A lone arginine stood among the small alanines of a helix, flanked by loops carrying histidine, tyrosine and proline. This patch of a bacterial methyltransferase was the site approached by our binder, an antibody Fv. Every structure and every binding outcome here was predicted by computer, and none was measured.

The target sequence was: MSNDTATATTTQSTWVASGPAGAVGSIHRTGDGFAIRVGREADYHGAYPTLDVAKRAMHAALGPGADRPEFTEH

The starting antibody was: VH: EVQLVESGGGLVQPGGSLRLSCAASGLTVSNYWLSWVRQAPGKGLEWVSVFGGRSNTYNADSVKGRFTISRDNSKNTLYLQMNSLRAEDTAVYYCARTEPFQGPDVWGQGTTVTVSS VL: DIQMTQSPSSLSASVGDRVTITCRASQSIDDDLNWYQQKPGKAPKLLIYAAEYLQSGVPSRFSGSGSGTDFTLTISSLQPEDFAIYYCQEINYDTVRWTFGPGTKVDIK

Predicted complex (target, then binder):
Amino acid sequence: MSNDTATATTTQSTWVASGPAGAVGSIHRTGDGFAIRVGREADYHGAYPTLDVAKRAMHAALGPGADRPEFTEH
Amino acid sequence: EVQLVESGGGLVQPGGSLRLSCAASGLTVSNYWLSWVRQAPGKGLEWVSVFGGRSNTYNADSVKGRFTISRDNSKNTLYLQMNSLRAEDTAVYYCARTEPFQGPDVWGQGTTVTVSS
Amino acid sequence: DIQMTQSPSSLSASVGDRVTITCRASQSIDDDLNWYQQKPGKAPKLLIYAAEYLQSGVPSRFSGSGSGTDFTLTISSLQPEDFAIYYCQEINYDTVRWTFGPGTKVDIK
């Protein structure tokens, strides 16, 4: 079954956020935008309009003084 | 549906204490930053306290040392312990879900605290 | 600490008017600025986050712009239900500096 505008393909869009000691979360493309999961949260949440905004949201969720994570697409 | 319900407000004398509660439904409190924001009668909004990422807590200077924010994940509830209350703490206190980056996006209806002799 | 100011403190306008409200920060806050609407007796409602992004469910007549120290909320065609007080707020998750502006009251003629 196709999705939305193009509705042709499965979205392969997961970005793993990595901090100094390893993975700190991930971002997933959804039909509504981009959702985030921080640490070992069970669920993804949010519907961020762009990947850049989702990355900023991930960084904010890590708290004060946290380094900006590096993101790797999988 | 997402809902936040504050309770525990009331009339208290200066120097007294109150504990406010914010019961959440439709969301898991451990997944979000959560905050208290107050509004004195006829005045603007003032943030009070935040329960943030990695379970860090932050207080505004005006309440530092007197107020303590806490979270009980098993009850899906946020608390604000208010000690050494002063007349200037009189306000409606709102609980808010705080999505990372978006800020306070879901608000309760508030609970009223009145500090008066 | 940071100081937030808003201008004007109040205004009256007719339905259909374009309304502009400004918010100024005492030092640069990049785009870490939110706008809220609060109607009498109600909790605030988030309108705009990160200076320009419209919160889900908010009518498209609302828009935000600006960065640094000067920010603007615009209502392109004022509606009767837009009678409210509008607050800006700096939101910085690194410093946890969350300062509200003093508010702008919008009355409908």

HC and LC mark the antibody's heavy and light chains, each numbered sequentially rather than by an antibody scheme. Each variant was built on the best design so far, the template, and compared with it.

At the outset, the arginine, target R56, formed a salt bridge with LC D31. In the third heavy-chain loop, HC F101 lay against target V53, R56 and A57, HC P100 rested on A57 and A61, and HC E99 hydrogen-bonded to H45 and Y48. To one side, HC Y58 and LC V96 met target P64.

We began with HC Q102R, and predicted binding was stronger. The glutamine, in the third heavy-chain loop, had leaned on target Y48. Arginine kept that contact and added a hydrogen bond to the backbone of A47, plausibly helped by its longer reach. This variant became the template.

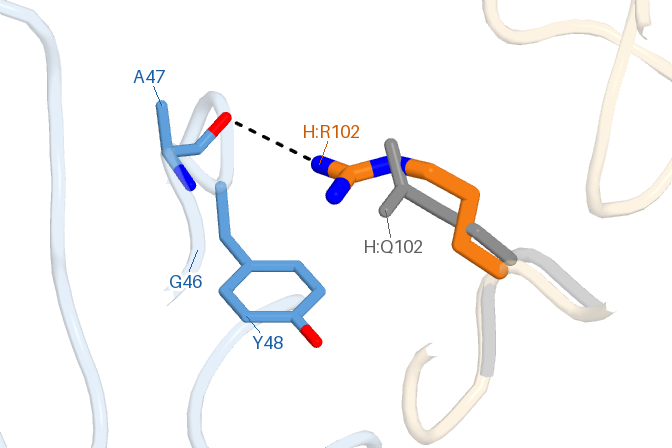
HC Q102R is shown beside target G46, A47 and Y48, with the old side chain gray, the new one orange and target residues blue. Only one of the repeated predictions is pictured each time, with dashes for its possible hydrogen bonds; the description keeps to bonds found in a majority of the models.

Next came HC E99H with LC Y53K, a pair strongly disfavored by the calculation. The glutamate had hydrogen-bonded to target H45 and Y48, while the tyrosine, in the second light-chain loop, had covered P49 and V53. The variant could not be placed reliably on the target. Losing either a charged hydrogen-bond acceptor or an aromatic cover might have been responsible.

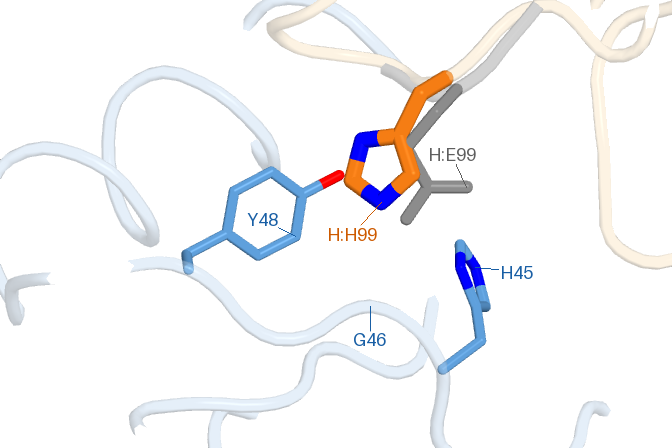
HC E99H is shown near target H45, G46 and Y48, with the variant laid onto the earlier design's pose.

With HC Y32F and LC Y49K, predicted binding was far weaker. HC Y32, in the first heavy-chain loop, had rested on target H45, and the framework residue LC Y49 had only grazed P49. No dependable pose emerged, so there were no new contacts to interpret, and the template stayed.

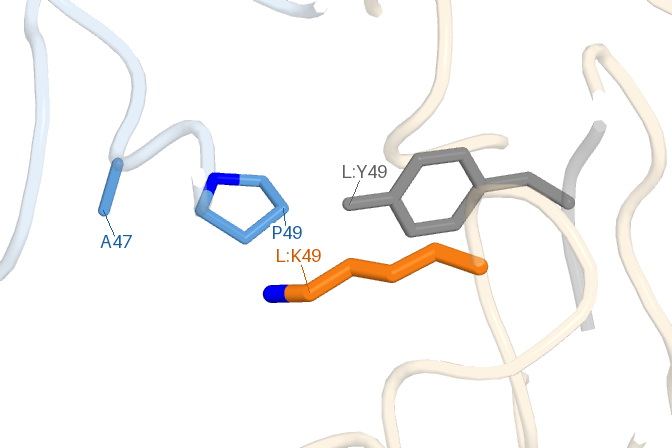
LC Y49K is shown with target A47 and P49.

HC G53R, in the second heavy-chain loop, gave weaker predicted binding. Where glycine had just brushed target A61, arginine reached V38, formed a salt bridge with E41 and hydrogen-bonded to H45. Meanwhile, HC W33 lost its contact with A61. The new interactions looked attractive, but may have been offset by the cost of fitting a large residue in place of a flexible glycine.

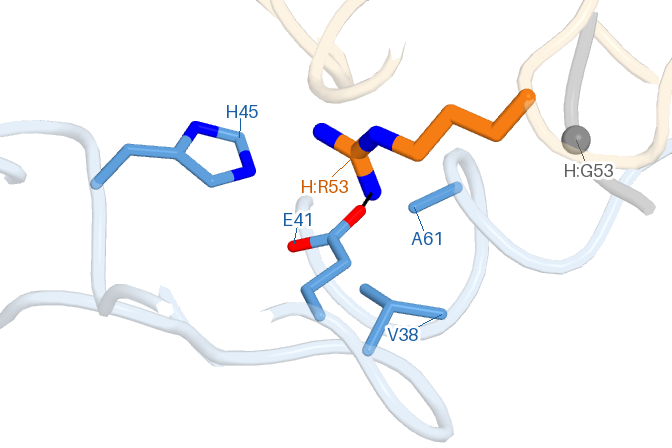
HC G53R is shown among target V38, E41, H45 and A61.

The combination of HC F101V and LC D31E was favored by the calculation. Valine gave up the phenylalanine's contact with target V53 but stayed on R56 and A57. LC E31 hardly reached R56, and the salt bridge passed to neighboring LC D32. LC Y49 settled onto P49, HC W33 shifted from G63 to A60, and HC P100 lost contact with I36 and H45. A smaller side chain may have let the helix seat differently, though neither change was tested alone. Both entered the template.

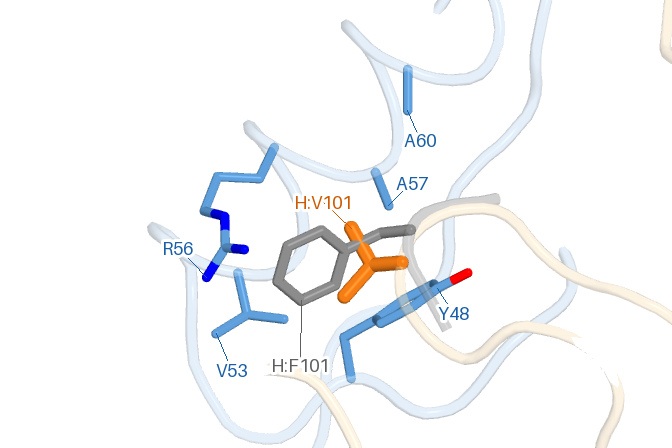
HC F101V is shown with target Y48, V53, R56, A57 and A60.

We then had HC Y32L together with LC Y49R, and predicted binding was much weaker. The tyrosines had lain against target H45 and P49, respectively, and without them the complex had no convincing arrangement. Both poor variants at LC 49 had put a positive charge where a ring faced proline, which raised suspicion, but both had also altered HC 32.

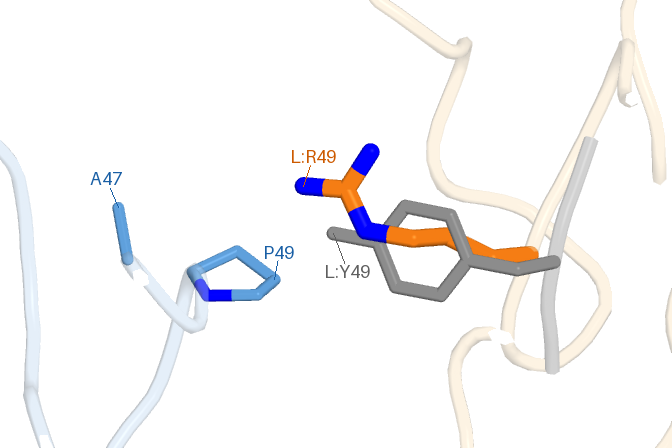
LC Y49R is shown next to target A47 and P49.

HC R54G left predicted binding about the same. This arginine in the second heavy-chain loop had only skimmed target L62, and glycine made no lasting contact. The long side chain apparently contributed little, and the template was kept as it was.

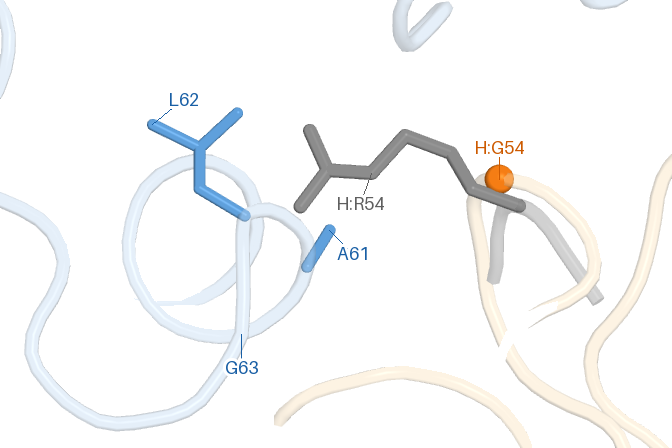
HC R54G is shown near target A61, L62 and G63.

The calculation heavily disfavored HC V101T paired with LC Y53V. Threonine stayed on target A57 and hydrogen-bonded to its backbone, but let go of R56. The valine at LC 53 reached P49 but no longer V53. HC W33 also came off A60, and LC Y49 off P49. One change made the contact more polar and the other shrank it, and the new hydrogen bond seemingly could not pay for the lost packing.

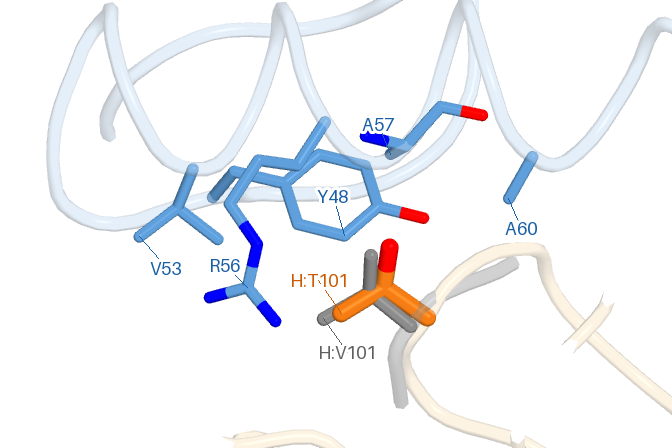
HC V101T is shown with target Y48, V53, R56, A57 and A60.

For HC Y32F alone, predicted binding was essentially unchanged, and the template stood. Phenylalanine touched target H45 more lightly than tyrosine had, so the hydroxyl seemed dispensable. This pointed to LC Y49K as the likelier culprit in their earlier pairing, although the template had changed since then.

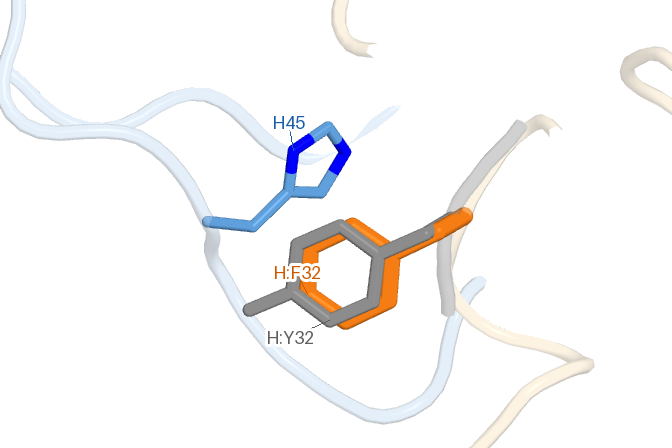
HC Y32F is shown beside target H45.

A variant combining HC N31S, LC Y93F and LC D94Q had stronger predicted binding. In the first heavy-chain loop, asparagine had been at the fringe of target E41, D43 and H45, whereas serine nestled against D43 and used its backbone to hydrogen-bond to H45. In the third light-chain loop, phenylalanine kept the tyrosine's place on A60. The aspartate had scarcely met P64 and G65, but glutamine lay against H59 and hydrogen-bonded to the backbone of H59, G63 and G65.

Glutamine is longer than aspartate and can donate hydrogen bonds, which would suit exposed backbone at a helix end, though the credit could not be divided among the changes. Elsewhere, HC E99 and HC R102 gained packing on target H45 and Y48, respectively, and HC W33 moved from A60 and A61 back to G63. All three changes were carried into the template.

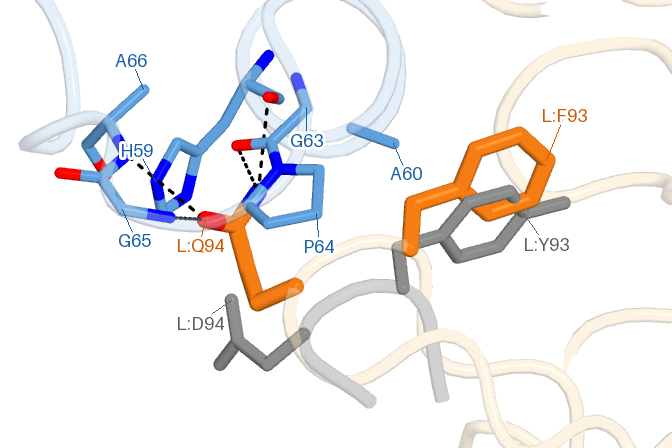
LC D94Q and LC Y93F are shown with target H59, A60, G63, P64, G65 and A66.

HC G53R returned alongside LC V96A, and the calculation disfavored the pair. Arginine again reached target V38 and E41, from a position where glycine had no stable contact. Alanine, in the third light-chain loop, kept little of valine's hold on P64. HC E99 lost H45 and HC S31 lost D43, suggesting that the new salt bridge came at the expense of established contacts.

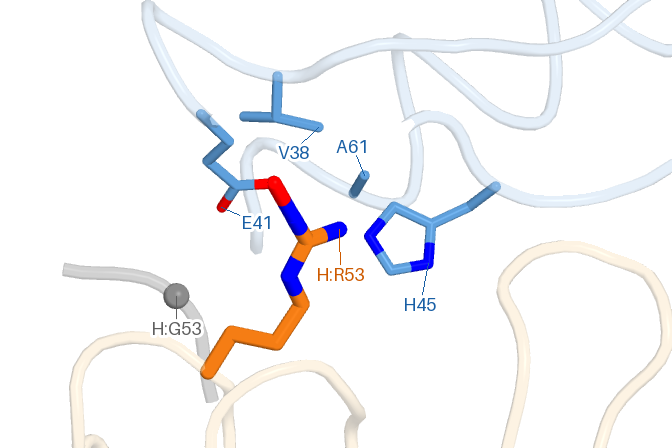
HC G53R is shown with target V38, E41, H45 and A61.

When HC G53R was joined by HC N56K and LC T95K, predicted binding stayed about level. Arginine once more met target V38 and bridged to E41, while neither lysine, nor the residues they replaced, engaged the target steadily. The contacts did not explain why this combination was tolerated. With no gain from the E41 salt bridge in any of these settings, the template kept its glycine.

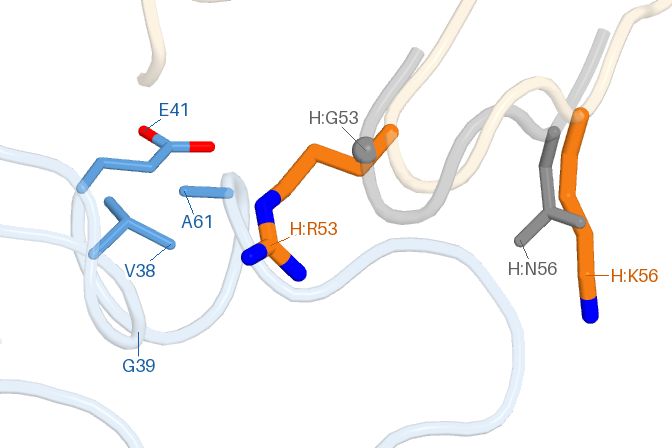
HC G53R and HC N56K are shown near target V38, G39, E41 and A61.

On its own, LC V96A made predicted binding weaker. Alanine fell short of packing on target P64, and LC Q94 lost its hydrogen bond to the G63 backbone, although HC W33 picked up A61. Valine's branched side chain probably both covered the proline and steadied the neighboring glutamine.

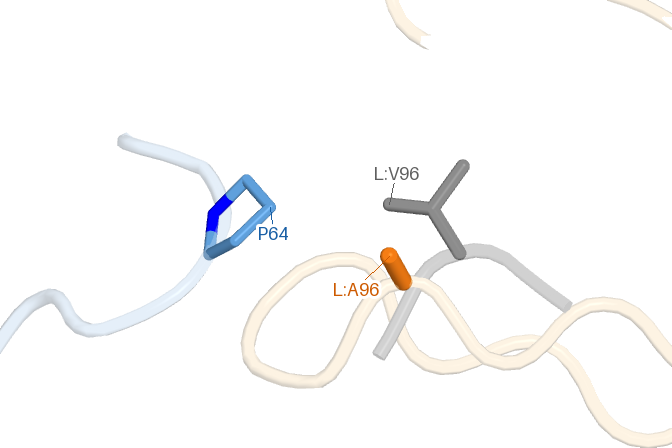
LC V96A is shown beside target P64.

HC R102Y was disfavored by the calculation. Like arginine, tyrosine hydrogen-bonded to the target A47 backbone and lay against Y48. The visible losses were nearby, where HC S31 parted from D43 and H45, and HC E99 no longer packed on H45. The rigid ring may have held this target loop in a position less suited to its other partners.

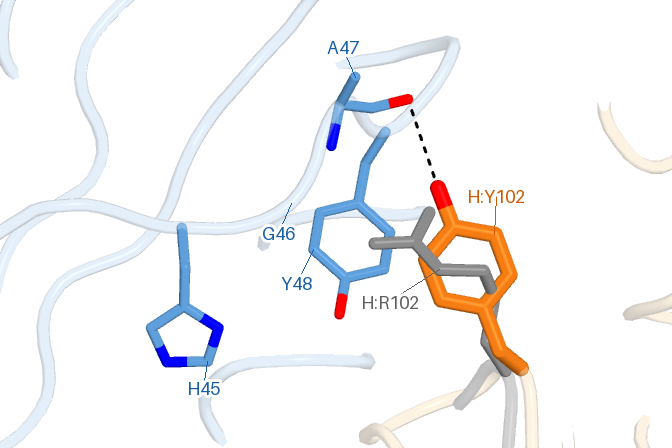
HC R102Y is shown with target H45, G46, A47 and Y48.

Predicted binding was far weaker with HC E99T and HC V101W. The short threonine lost the glutamate's bond to target H45 and only grazed Y48. Tryptophan spread beyond R56 and A57 to V53 and A60, but the salt bridge from LC D32 to R56 disappeared, as did LC Y49's contact with P49. Its bulk may have pushed the light chain away, though the loss of glutamate could have mattered as much.

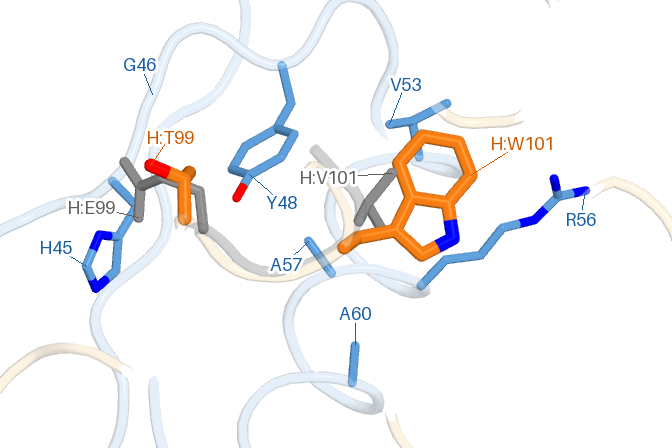
HC V101W and HC E99T are shown with target H45, G46, Y48, V53, R56, A57 and A60.

The calculation disfavored HC P100A combined with LC D32N. Alanine preserved the backbone hydrogen bond to target Y48 and the contacts with A57 and A61, but lacked proline's contact with I36 in this template. Asparagine, similar to aspartate in shape but uncharged, gave up the salt bridge to R56. Either the thinner packing or the missing charge could have accounted for the result.

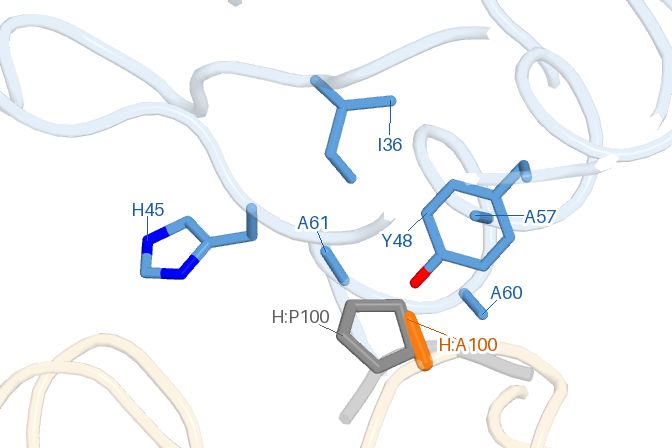
HC P100A is shown among target I36, H45, Y48, A57, A60 and A61.

LC W98Y, in the third light-chain loop, made predicted binding much weaker. Neither ring had a steady contact with the target, yet HC E99 lost its hydrogen bond to H45, and HC W33 slid from G63 to A60 and A61. The tryptophan probably supported the binding loops from within the antibody, so its replacement was felt at a distance.

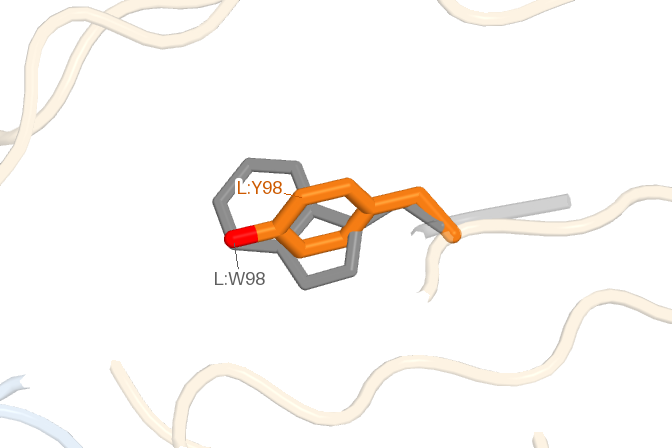
LC W98Y is shown with no target residue close enough to be drawn.

The best design overall therefore carried HC N31S, F101V and Q102R, with LC D31E, Y93F and D94Q. Its predicted binding was far stronger than the starting antibody's, with moderate confidence in the modelled interface.

Its sequence was: VH: EVQLVESGGGLVQPGGSLRLSCAASGLTVSSYWLSWVRQAPGKGLEWVSVFGGRSNTYNADSVKGRFTISRDNSKNTLYLQMNSLRAEDTAVYYCARTEPVRGPDVWGQGTTVTVSS VL: DIQMTQSPSSLSASVGDRVTITCRASQSIDEDLNWYQQKPGKAPKLLIYAAEYLQSGVPSRFSGSGSGTDFTLTISSLQPEDFAIYYCQEINFQTVRWTFGPGTKVDIK

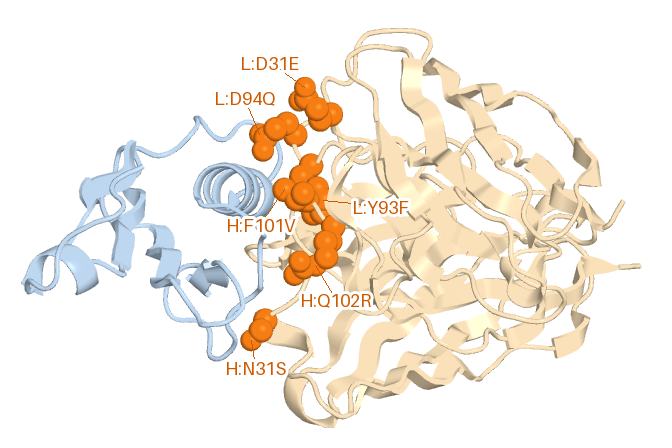
The final complex is shown with the target pale blue, the binder pale orange and the side chains that differ from the start as orange spheres.

So what did this target want from a binder? Against its helix, the predictions favored compact nonpolar residues, HC P100 and V101, with the acidic LC D32 facing target R56 and an aromatic LC F93 over A60. Along the loop from target D43 to Y48, they favored polar partners: a small HC S31 and an acidic HC E99 at H45, and HC R102 reaching the A47 backbone. Target P49 was best covered by the rings of LC Y49 and Y53. At the helix end, the favored arrangement had LC Q94 bonding to backbone and LC V96 filling the space against P64, with LC W98 retained behind the interface. Of these preferences, only those for HC R102, LC V96 and LC W98 rested on single changes.

The predictions argued against shrinking LC V96 or W98, or placing tyrosine at HC 102. Less certainly, because the changes came in pairs, they argued against replacing HC E99, putting positive charges beside target P49, or making HC 101 polar or very bulky. Reaching for target E41 from HC 53 brought no predicted benefit, and added contacts were generally favored only when the surrounding interface held together.